The target is a MarR family transcriptional regulator from Herbiconiux ginsengi, or possibly one domain of it: MYARHFPEVDPEPYLLGVAVQRMAATMRLQMDARVYQPAGVSIAHVRILIALATVGSTTPSELARFTQVSPSSVSSVLRTLRRNGHVAVDSPDDSADGRVKLVRILPAGERAMTELMSEMTVIESEWASVLSAVERRKLIAILRTMASGTEGVAGAV

The starting design is a 92-residue minibinder: DDDDDDDPEFAAKLKENGMDKIMEELEKAESSPDSDSPESLAKIARLIAELKMKLVAILKQAIKEGNSKMVSSVMDFMRLVLFREYKLLKRQ

Co-folded model of the target and the binder:
Amino acid sequence: MYARHFPEVDPEPYLLGVAVQRMAATMRLQMDARVYQPAGVSIAHVRILIALATVGSTTPSELARFTQVSPSSVSSVLRTLRRNGHVAVDSPDDSADGRVKLVRILPAGERAMTELMSEMTVIESEWASVLSAVERRKLIAILRTMASGTEGVAGAV
Amino acid sequence: DDDDDDDPEFAAKLKENGMDKIMEELEKAESSPDSDSPESLAKIARLIAELKMKLVAILKQAIKEGNSKMVSSVMDFMRLVLFREYKLLKRQ
């Protein structure tokens, strides 16, 4: 339906929101179809793997905070990663907590992370390829301006 | 203030740790005509390792302080550093 049915309403805020949401949805669908589904992983799985590759070893509690993924999703992903030989879970003898588990990325996990990032980079480069270098920088700046300007307003969201 | 960034607290941390200069040196080494030489590849690897070490330190402090915004900014920046590390591995 064309916005001309509502002439007193400026259509540009609506069109902007639709364009951003449509592109974000397209990006998510393509990433899922071309990377996540073929690898048998979720976005939470990818986030946790990237975090472990960054820090090397950490606790499940810290992983939840690093990735902003729920503790139950962290537990589920860690079970899969451990089963696949991508991480090890150690219980240090001298742990003050006695229940603290250290999750450590293994070489196979690092290779899996590298492969996932390689595939993600291909898709992201395709998305960017229709824009000049100048257009890419301008769009990034515009989106950052929008994100920054709405954080104070949307604090509960 | 004259800084143009979307997370001024994170940008300040980058500058305080000299990471902006490390990024400049990294970009210079990566774009050099001899960037595939063993010496250049070793320099790039060292600069990336230094960035990762500093980012991990900032990340752990941000978690200790409960600073979710800083945590998100560090993790977003770390993905960019990991991407450069991936590119380095492809050159070898």

The site is mostly helical. On the target it includes a largely nonpolar patch (I50, A51, A53, T54, V55, F66) and a stretch from M113 to E124 that mixes methionines with polar residues. The binder faces it with helices 3 and 4. All structures and outcomes are computed, not measured, with each mutation's effect judged from a predicted complex. Each variant is compared with the parent sequence, the best binder up to that point.

V56->Y, in helix 3, is predicted to weaken binding. The valine rests against target V55, whereas the tyrosine variant cannot be placed reliably. A large ring probably does not fit where a compact aliphatic group sits.

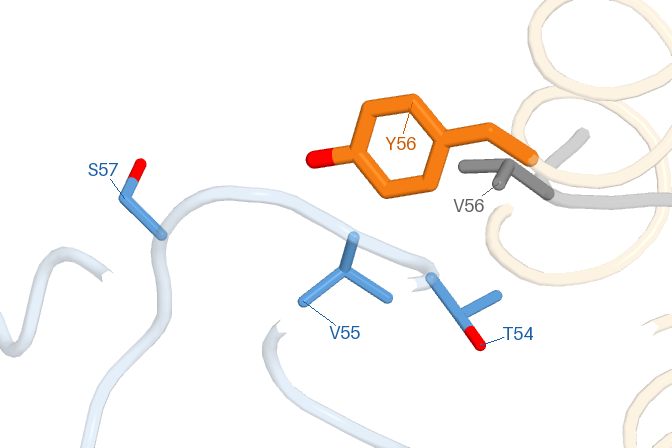
V56->Y near target T54, V55 and S57, with the old side chain gray, the new one orange and target residues blue. These views use one predicted model apiece and draw its polar contacts as dashes; the description keeps to bonds found in a majority of the models.

With L82->Y, in helix 4, the modelled interface deteriorates. The leucine lies against target M117, and no dependable binding mode emerges with tyrosine, whose bulk and hydroxyl may both suit this nonpolar contact poorly.

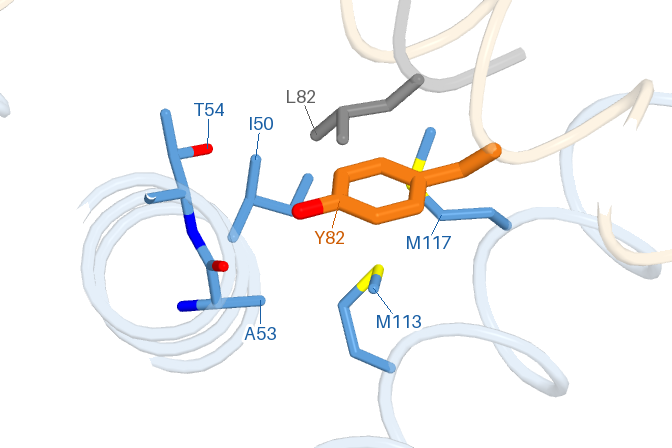
L82->Y with target I50, A53, T54, M113 and M117.

E65->D, in helix 3, leaves predicted affinity essentially unchanged. The shorter side chain keeps the negative charge, and neither residue makes a lasting contact with the target.

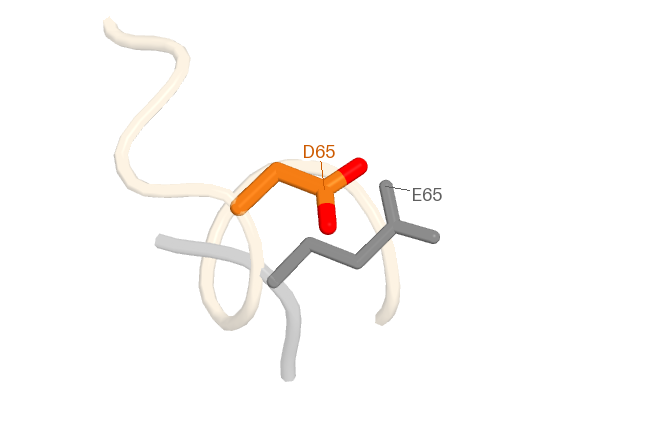
E65->D, with no target residue close enough to be drawn.

The pair L59->K and M75->F is predicted to destabilize the complex. In the parent, L59 (helix 3) meets target F66 and M75 (helix 4) meets target A51, but the variant's position is uncertain. A charge beside an aromatic ring or a rigid ring replacing flexible methionine could be responsible, and the two cannot be separated.

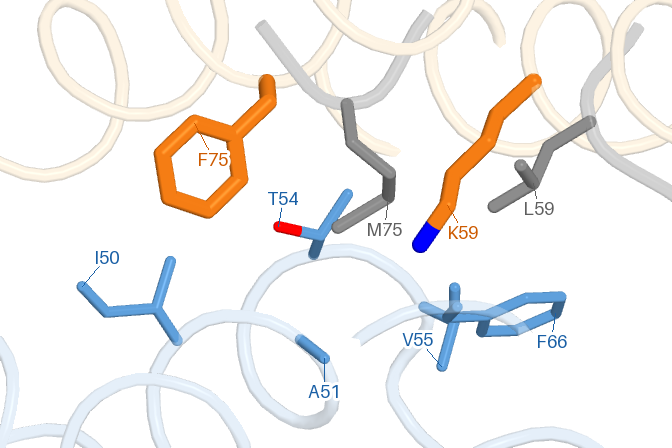
L59->K and M75->F with target I50, A51, T54, V55 and F66.

R79->N, in helix 4, underperforms in silico. The arginine forms a salt bridge with target E124, and the variant has no well-defined arrangement on the target. Asparagine is neutral and much shorter, so loss of that ion pair is a likely cause.

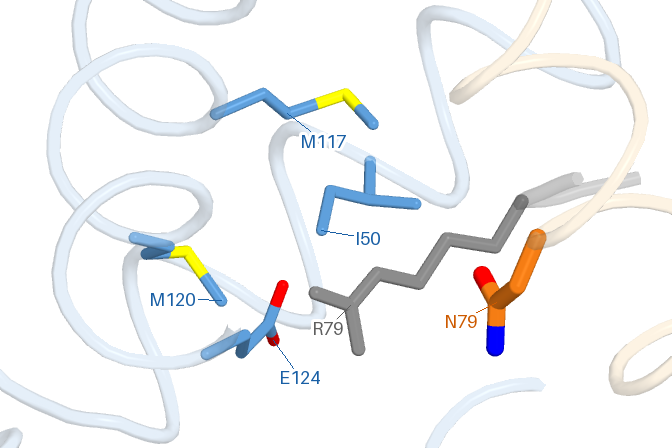
R79->N with target I50, M117, M120 and E124.

K69->R, also in helix 4, makes little difference to predicted binding. Both basic side chains only graze target E151, a loop residue.

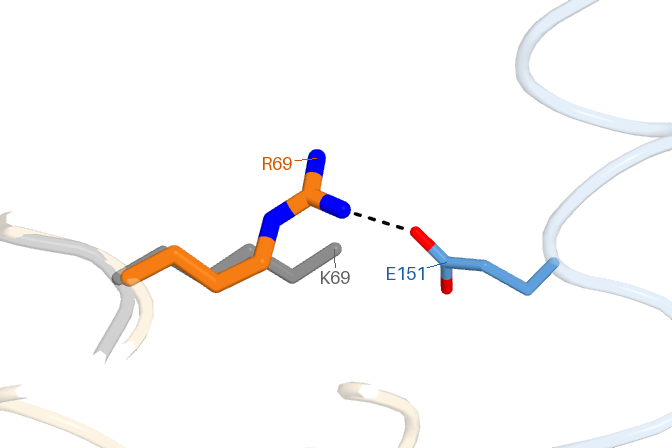
K69->R near target E151, with the old binder laid onto the new pose.

S73->D, in helix 4, is predicted to strengthen binding and joins the parent sequence. Neither serine nor aspartate contacts the target consistently. Elsewhere, binder R79 gains contact with target M120 and binder L82 with target A53, while binder D6 loses its salt bridge to target R144. Helix 4 may settle more closely, but the contacts do not show why.

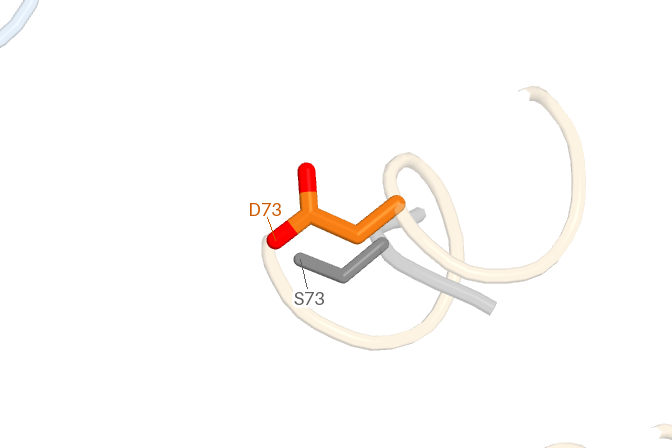
S73->D, with no target residue near enough to appear.

M78->F with F83->I, both in helix 4, performs on a par with the parent in silico. Phenylalanine at 78 keeps methionine's contact with target T54. At 83, the ring's contact with target T121 gives way to isoleucine only brushing M117 and T121. Both may be tolerated, or their effects may cancel.

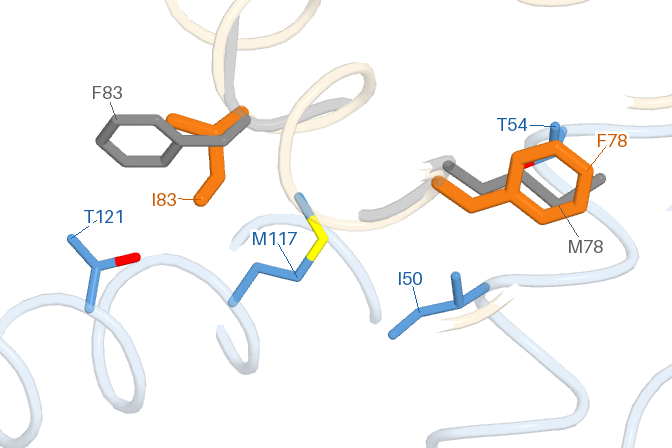
M78->F and F83->I with target I50, T54, M117 and T121.

Predicted affinity falls sharply with K52->L and L59->W, both in helix 3. In the parent, K52 hydrogen-bonds to the backbone of target A53 and lies against T54, while L59 meets target F66. The variant yields no trustworthy placement. Leucine's side chain cannot make that hydrogen bond and tryptophan may crowd the site, but neither change is isolated.

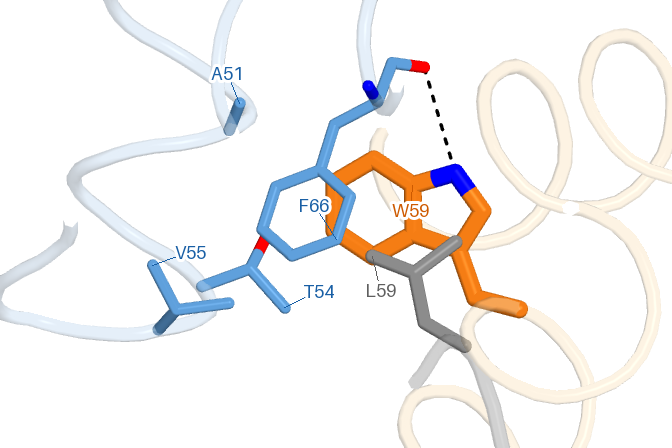
L59->W with target A51, T54, V55 and F66.

L82->Y, now in the parent carrying D73, is predicted to weaken binding greatly. Here the leucine nestles among target I50, A53, M113 and M117, and tyrosine again leaves the binding mode unresolved. This hydrophobic pocket appears too tight or too nonpolar for a phenol.

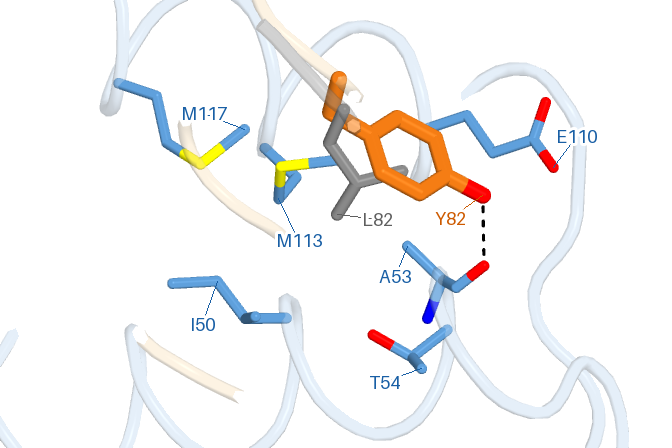
L82->Y with target I50, A53, T54, E110, M113 and M117.

With I63->V, in helix 3, the modelled interface improves, and the mutation is carried forward. Valine touches target R65 and F66, just as isoleucine does. Being one carbon smaller, it may fit more easily, although the unchanged partners leave the gain unexplained.

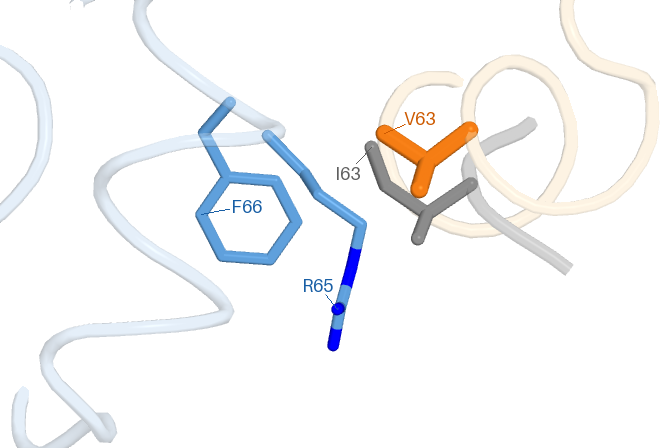
I63->V with target R65 and F66.

L59->Y is predicted to destabilize the complex severely. The leucine lies against target F66, and the tyrosine variant cannot be positioned with confidence. This single mutation shows that a change at 59 is enough to disrupt the modelled interface, plausibly because the space suits leucine's size and shape.

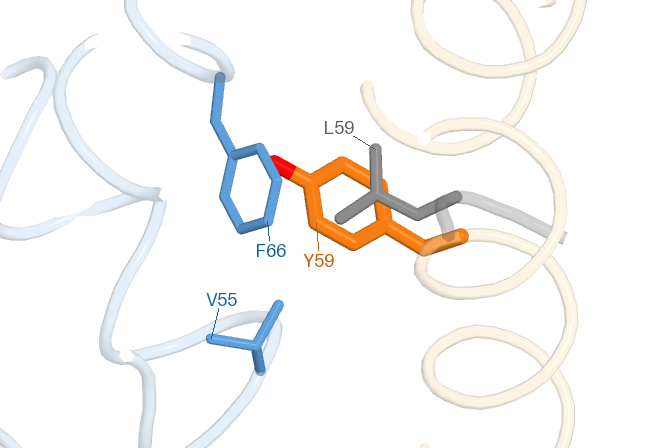
L59->Y with target V55 and F66.

K60->R, in helix 3, has no appreciable effect on predicted affinity. Arginine keeps lysine's contact with target F66 and adds a salt bridge to target E62. The cost of shedding water may offset the new ion pair, and the parent retains lysine.

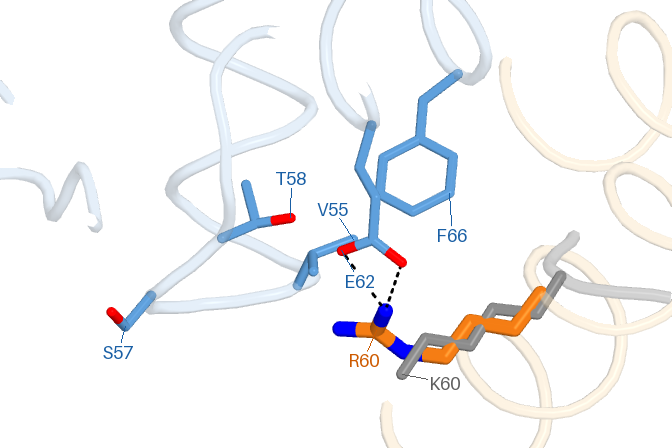
K60->R with target V55, S57, T58, E62 and F66.

D6->Q with L59->F underperforms by a wide margin in silico. In the binder's N-terminal loop, D6 skims target T145, whereas glutamine rests on R144. Phenylalanine at 59 leaves target F66 for A51, T54 and V55. Binder Y86 gains contact with target S118, but binder K60, V63 and V71 lose contact with target F66, R65 and Q68, respectively. The ring probably displaces this part of the interface, consistent with the tyrosine result, though Q6 may contribute.

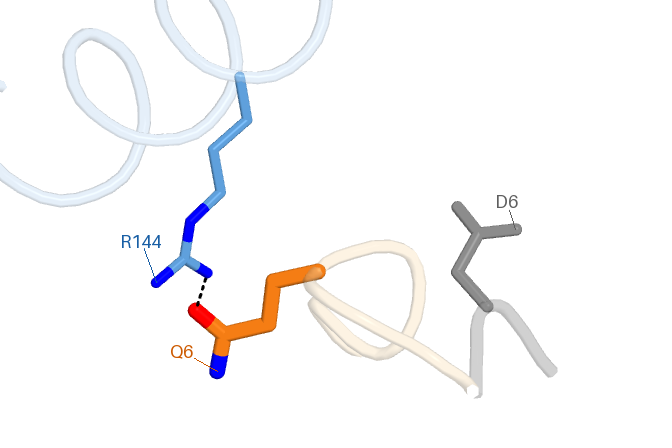
D6->Q near target R144, with the old binder laid onto the new pose.

Predicted affinity rises with D3->E and M78->A, and both are kept. In the N-terminal loop, residue 3 trades a glancing contact with target A141 for one with R137. Alanine at 78 still touches target T54. Alanine favors helices and glutamate may complement the arginine, but neither mutation can be credited alone. Since phenylalanine at 78 appears in a neutral pair, simple relief of crowding is a doubtful explanation.

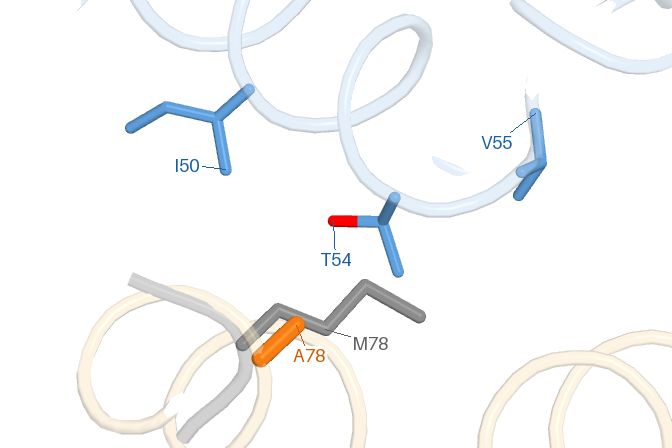
M78->A with target I50, T54 and V55.

The best design combines D3->E, I63->V, S73->D and M78->A: DDEDDDDPEFAAKLKENGMDKIMEELEKAESSPDSDSPESLAKIARLIAELKMKLVAILKQAVKEGNSKMVSDVMDFARLVLFREYKLLKRQ

It far outperforms the starting design in silico, and its interface is modelled with confidence.

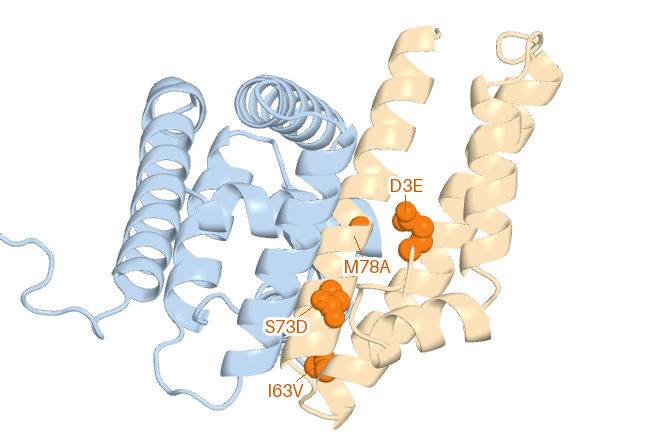
The final complex, with the target pale blue, the binder pale orange and side chains that differ from the start as orange spheres.

For this target, the predictions favor an aliphatic core on the binder: leucine at 59 against target F66, leucine at 82 among target I50, A53, M113 and M117, valine at 56 against target T54 and V55, and valine at 63 beside target R65 and F66. They also favor a long basic side chain at 79, where arginine pairs with target E124, and aspartate at 73, whose benefit seems indirect. Alanine suffices at 78, at least alongside binder E3.

The final model also places binder M75 against target I50 and A51, and binder F83 and Y86 along target T114, S118 and T121. Binder K52 and S72 hydrogen-bond to the target's A53 backbone and Q68, respectively, and binder D6 again pairs with target R144. None of these positions is tested alone. Charge-preserving swaps at binder positions 60, 65 and 69 bring no predicted gain. The changes to avoid are tyrosine at 56 or 82, aromatic rings at 59, and a short neutral residue at 79.